Designing a minibinder against a Mesosutterella ACT domain protein

A glycine sits partway along a helix at this site, leaving a gap where a side chain would normally stand. The helix lies beside an exposed strand edge in our target, an ACT domain-containing protein from an unclassified Mesosutterella.

Target sequence: MEAAFKEAGLALQACPYLFAVAKIADPSGIDWSVPWTFVSSTPGELSIVCQEKALPASARPVSYGWKMIRVIGKMPFDAVGVMASLSGALAREGIPLLAFSSYDTDFLFVKSVHCSRALEALEKGGCRVRR

Our starting binder has 74 residues: SDESEPLVFVQQRVKTKKKTFFLTYKIFRNKDFGKGKSYVIKFYKDGKEIDRSAGAKTAKDFIDAFEKAVKKAE

Here is the predicted structure of the unmutated complex.
Amino acid sequence: MEAAFKEAGLALQACPYLFAVAKIADPSGIDWSVPWTFVSSTPGELSIVCQEKALPASARPVSYGWKMIRVIGKMPFDAVGVMASLSGALAREGIPLLAFSSYDTDFLFVKSVHCSRALEALEKGGCRVRR
Amino acid sequence: SDESEPLVFVQQRVKTKKKTFFLTYKIFRNKDFGKGKSYVIKFYKDGKEIDRSAGAKTAKDFIDAFEKAVKKAE
């Protein structure tokens, strides 16, 4: 099982910015000029993950102090369980995780206080960490 | 529980040989009254829960649960 993400050859890199996770009232205050902005629209909720410095004024409630870890390695079709394995490893360490895929890219968000421990756990499981 | 905040929230693009789609899953810690740590995983597609796994403990348990949910979502 743990060999699954080791065999995938994933590289991880922590982004140097602090992120917030929040609900927002509407999209009008979003600063799209600041990179690494993620918006979810579901019935009854509009939420954002963005750099803390770009947090819209309408944001509440807010969870501060997140770090983004970008997944750099390839995920071929037959490595379907790799993300589930990564997320399970962090869950077993008691590390809260938000993870999203874009079209080409995977992103992991963990609280800043846990970031080093998260990277260590994933490195022990076979990921390569780019410092 | 369904009303607690999940420990892990993932929105993942899944690419199989047949399809590409999005799958959301949340991992919750079961209460540990002397039973050891275990987890509930709930899987969602298009905002609707399509599967869950109770009592997951090992890396294999998480992978097996994910693969089962992917088959249901295909």

The binder's first strand pairs with the target's strand from L97 to S101, while its sheet and helix cover the target helix around that glycine, G88. All structures and outcomes here are computed by a prediction model, so real binding may differ. Each candidate puts one binder mutation into the working design, our best so far, and is compared with it.

Q11T, in the binder's first strand, would impair recognition of the target. True? Result: True, recognition is predicted to suffer. Q11 makes backbone hydrogen bonds with target A99 and S101 and rests against F100. With threonine, the model cannot place the binder reliably, so no contacts explain the loss.

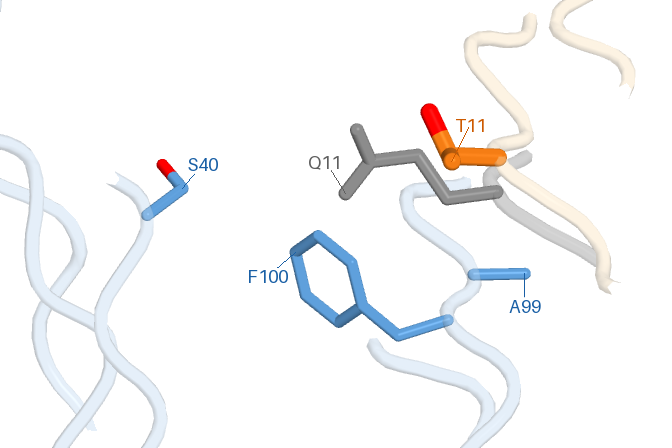
Q11T near target S40, A99 and F100, with the old side chain gray, the new one orange and target residues blue. Dashes in these pictures mark polar contacts in a single prediction; the description keeps to bonds found in a majority of the models.

Which direction does binding move with F9D, in the same strand? Result: Nowhere; predicted binding stays flat. Aspartate loses the ring's contact with target F100 but keeps L98 and the backbone bonds to L97 and A99. The backbone may matter more here than the ring.

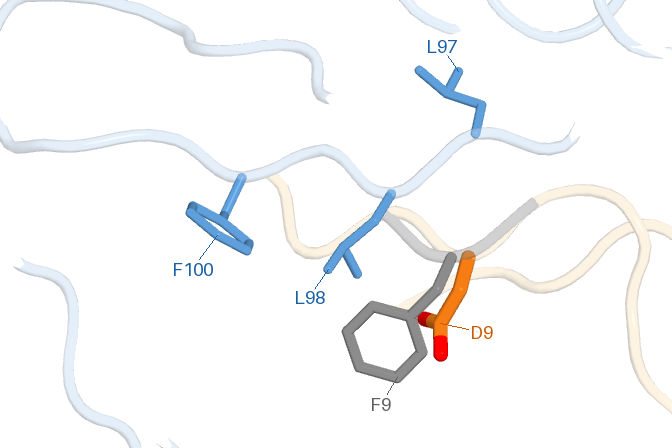
F9D beside target L97, L98 and F100.

Is this binder improved by V8A, next door? Result: It appears not; the prediction barely changes. Valine touches target A91 and L97, alanine only L97, and binder L7 slips off target G94 and P96. That packing seems dispensable.

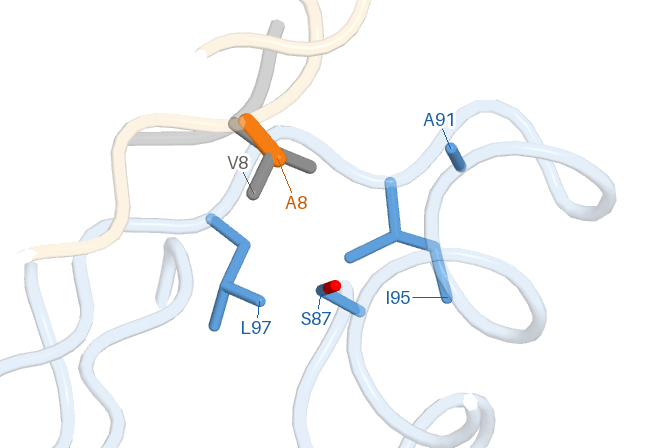
V8A with target S87, A91, I95 and L97.

Verdict on Q12F, further along the strand? Result: Neutral, by prediction. Both side chains lie against target M83. Binder Y25 trades a hydrogen bond to target A84 for one to S87, and contacts along the binder's helix reshuffle without net benefit.

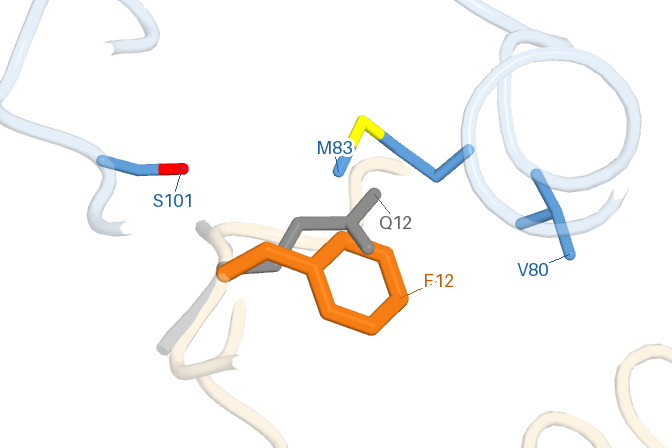
Q12F among target V80, M83 and S101.

V70S, late in the binder's helix, would impair recognition. True? Result: Not true; modelled recognition holds steady. Neither residue keeps a stable hold on the target, which may be why a polar replacement is tolerated.

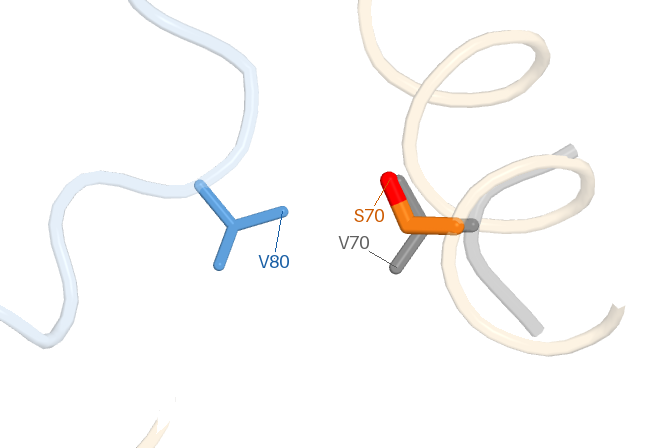
V70S near target V80.

Which way does binding move with R29N, in the second strand? Result: It is expected to stay level. Arginine only grazes target A91 and G94, and asparagine makes no lasting contact. Binder L7 and I27 lose some packing, while V8 reaches target S87 and the backbone of K57 bonds to target R92, perhaps compensating.

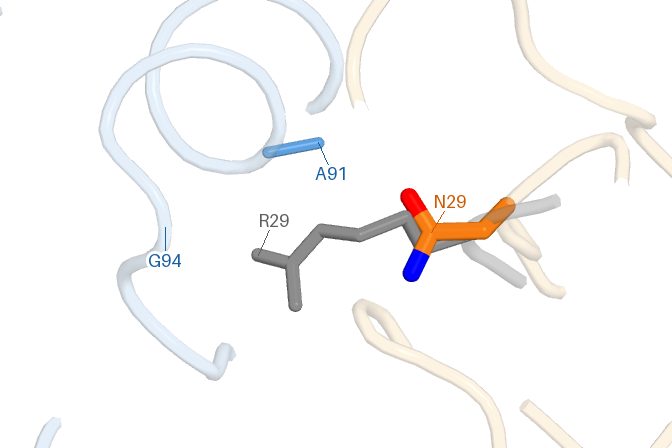
R29N with target A91 and G94.

Is the binder improved by F9I? Result: It appears not; predicted binding is much the same. Like aspartate, isoleucine gives up target F100 while keeping L98 and the strand pairing. Charged and greasy replacements fare alike.

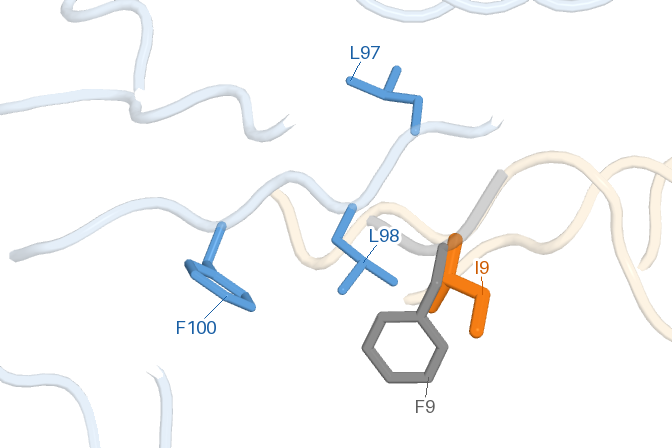
F9I beside target L97, L98 and F100.

Verdict on A54G, in the fourth strand? Result: Beneficial in the model, and it joins the working design. Neither residue has a steady target contact, so the interface offers no direct explanation. Removing the methyl group may let the binder's own fold settle differently.

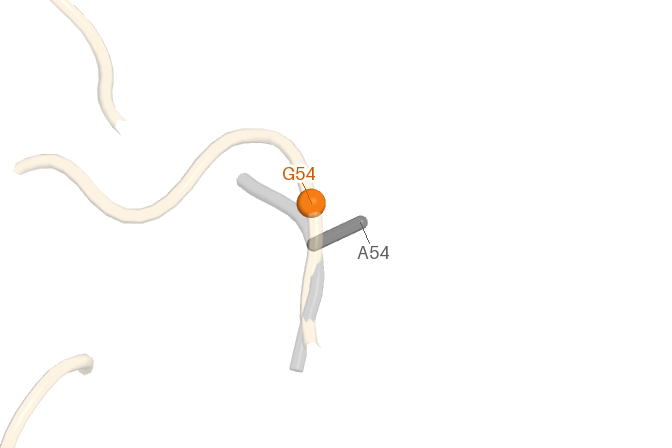
A54G, with no target residue close enough to draw.

Q11F would impair recognition. True? Result: True, the model expects weaker recognition. The backbone bonds to target A99 and S101 survive, and the ring touches F100, which glutamine no longer does in the working design. But binder K15 loses target F77. An added hydrophobic contact need not be a gain.

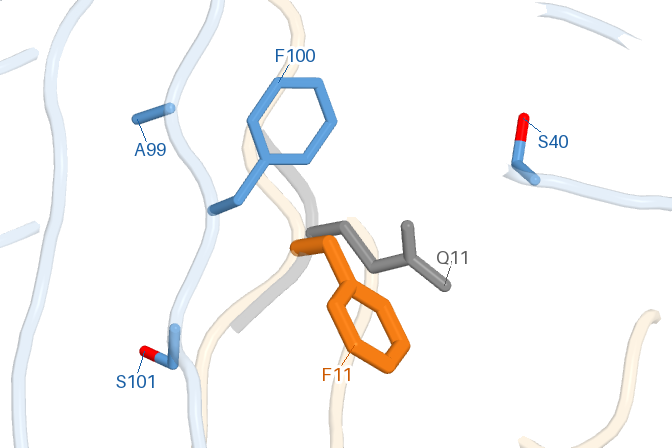
Q11F with target S40, A99, F100 and S101.

Which direction does binding move with F9W? Result: Downward, as predicted by the model. Tryptophan keeps the pairing and target L98 and reaches F100, which F9 now misses too, while binder L7 loses target I95. The larger ring may nudge the strand out of place.

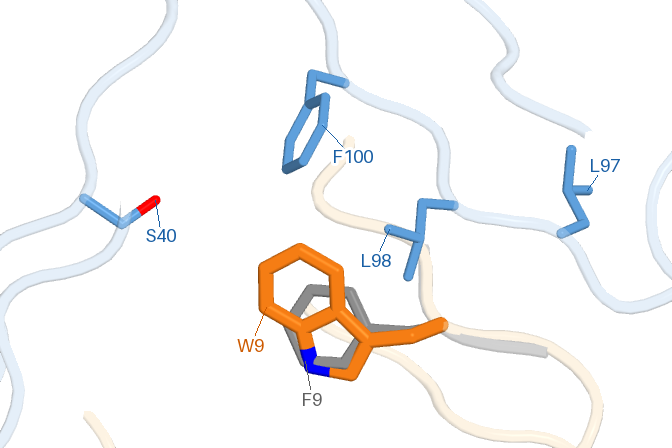
F9W with target S40, L97, L98 and F100.

Is the binder improved by F66L, in its helix? Result: It appears not; computed binding worsens. Phenylalanine covers target V80, G81 and A84, whereas leucine misses G81. Elsewhere, binder F22 gains target S101 and K15 loses F77. A broad ring probably suits this flat patch of small residues better.

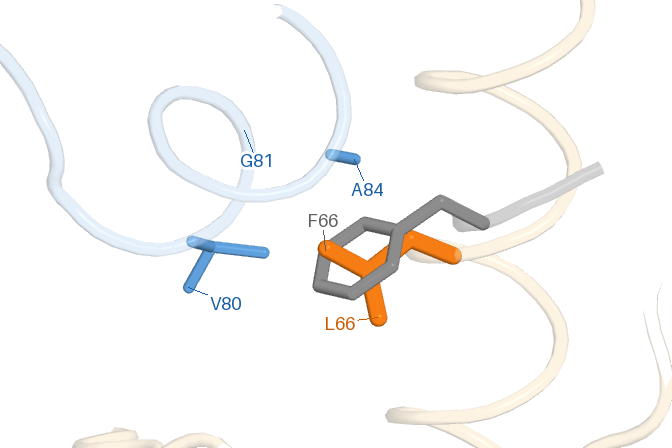
F66L facing target V80, G81 and A84.

Verdict on Y39F, in the third strand? Result: Beneficial by prediction, so we carry it forward. The ring still lies on target A91 and R92, but without its hydroxyl it cannot bond to the backbone of A91. Binder I27, F62 and F66 also shed some packing. Lost contacts hardly explain a gain; perhaps the hydroxyl cost more to bury than its bond repaid.

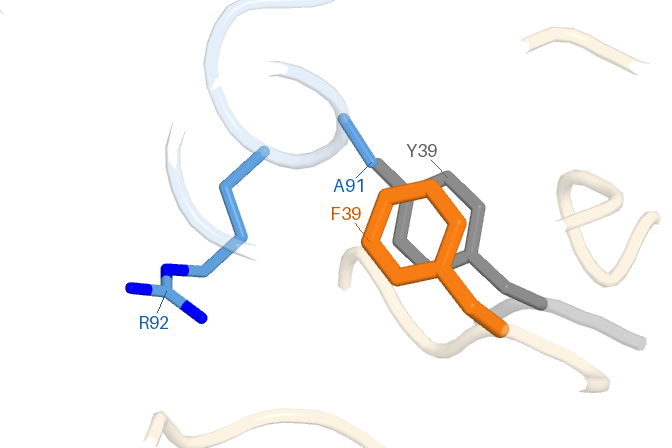
Y39F against target A91 and R92.

I63V, in the helix, would impair recognition. True? Result: Not true; predicted recognition stays steady. Valine touches target S85 just as isoleucine does, and binder I27 regains target A91. The extra carbon seems unnecessary.

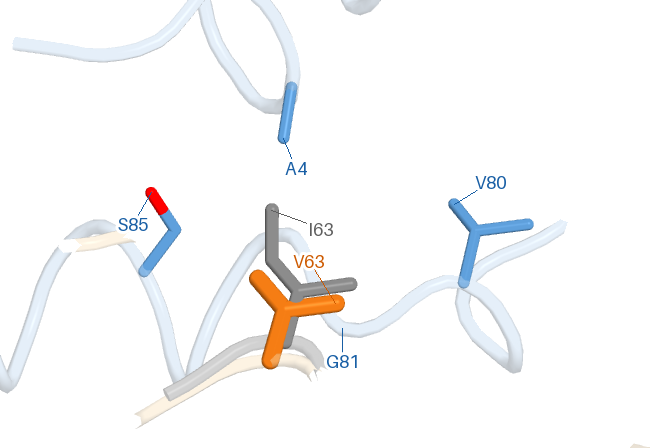
I63V with target A4, V80, G81 and S85.

Where does binding go with L7I, early in the first strand? Result: Nowhere, in the model. Both isomers nestle against target A91, G94, I95 and P96 and pair with the backbone of L97. This nonpolar corner appears to accept either shape.

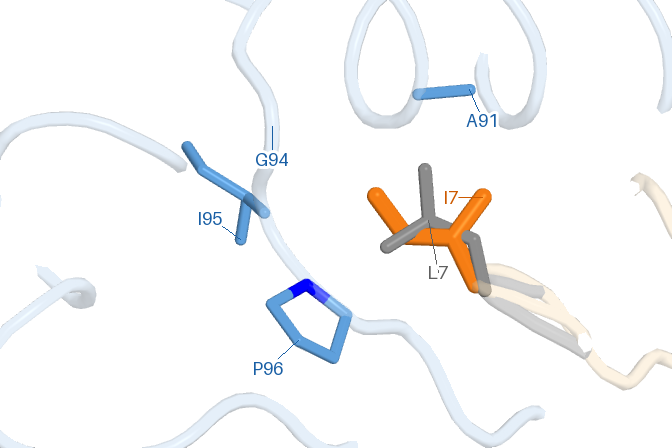
L7I against target A91, G94, I95 and P96.

Is the binder improved by F62R, in its helix? Result: It appears not; predicted binding becomes far worse. F62 lies over target G88, and with arginine no trustworthy complex emerges. A flexible, charged chain is plausibly a poor cover for that gap, especially near the target's positive R92.

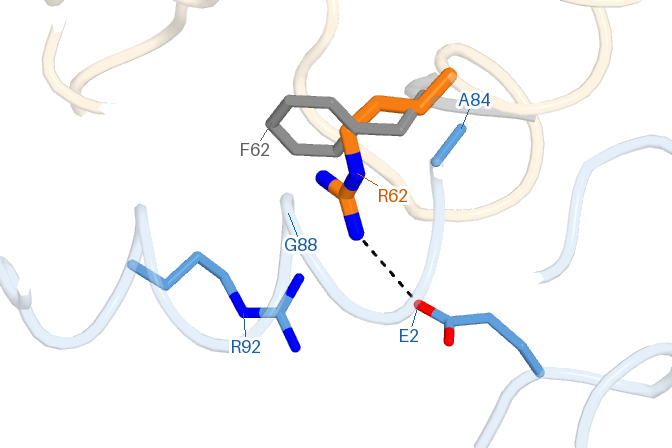
F62R with target E2, A84, G88 and R92.

Verdict on I63M? Result: Neutral, as computed. Methionine keeps target S85 and extends to M1, V80 and G81. Touching more residues brings no evident reward, possibly because a flexible chain pays to be held still.

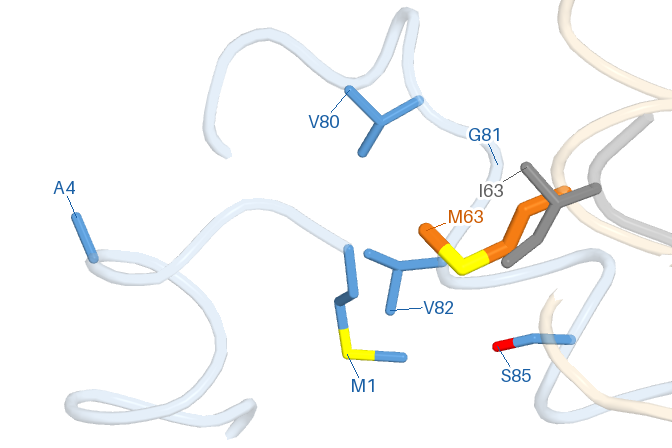
I63M with target M1, V80, G81 and S85.

F62S would impair recognition. True? Result: True, and the predicted loss is large. Where the ring sat on target G88, serine merely brushes A84 and G88. Since a small neutral residue fares badly too, arginine's charge is unlikely to be the whole story. Both remove the ring that fills the space above the glycine.

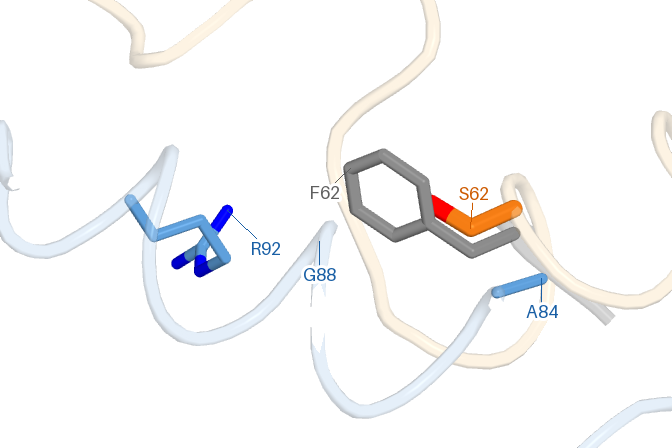
F62S opposite target A84, G88 and R92.

Which direction does binding move with F9Y? Result: It stays flat in the prediction. Tyrosine keeps the same contact with target L98 and backbone bonds to L97 and A99, and its hydroxyl finds no target partner. Of the replacements tried here, only the bulkiest does harm.

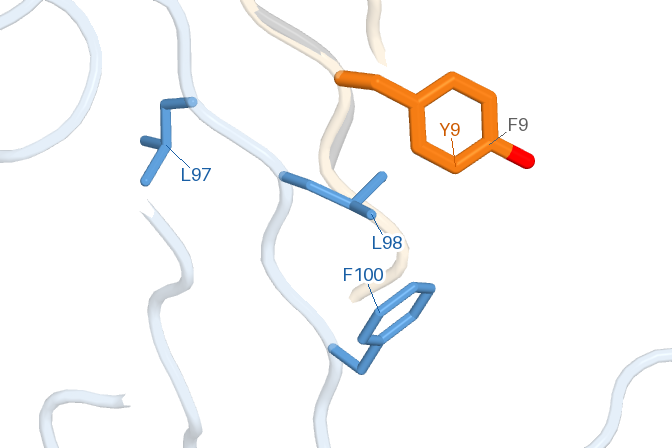
F9Y beside target L97, L98 and F100.

Is the binder improved by Q12K? Result: It appears so; predicted binding strengthens, and the mutation stays. In the working design, glutamine hydrogen-bonds to target D78 and touches M83. Lysine keeps M83 and forms salt bridges with D78 and D106, while binder Y25 gains hydrogen bonds to target S87 and the backbone of M83. Phenylalanine brought no gain here in an earlier background, so complementary charge is the likely advantage.

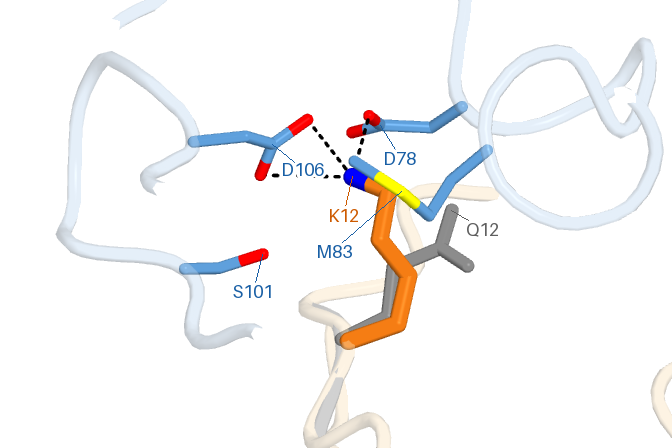
Q12K with target D78, M83, S101 and D106.

The best design combines A54G, Y39F and Q12K. It is predicted to bind far better than the start, with a confidently modelled interface.

Final sequence: SDESEPLVFVQKRVKTKKKTFFLTYKIFRNKDFGKGKSFVIKFYKDGKEIDRSGGAKTAKDFIDAFEKAVKKAE

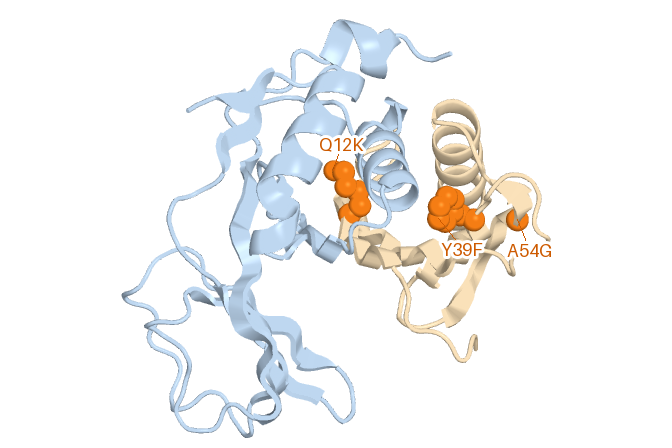
The final complex, with the target pale blue, the binder pale orange and the changed side chains as orange spheres.

So what does this target want? The predictions favor a binder strand whose backbone, at positions 7, 9, 11 and 13, pairs with target L97, A99 and S101. Along it, they favor leucine or isoleucine at 7, glutamine at 11, and lysine at 12 to meet target D78 and D106. Over the target helix they favor phenylalanines: binder F62 on G88, F66 on G81 and A84, and F39 on A91 and R92. Glycine is preferred to alanine at binder position 54, for reasons the contacts do not reveal.

Binder positions 8, 29, 63 and 70 tolerate the changes tried, as does 9 short of tryptophan. The predictions discourage threonine or phenylalanine at 11, leucine at 66 and, most strongly, giving up the ring at 62.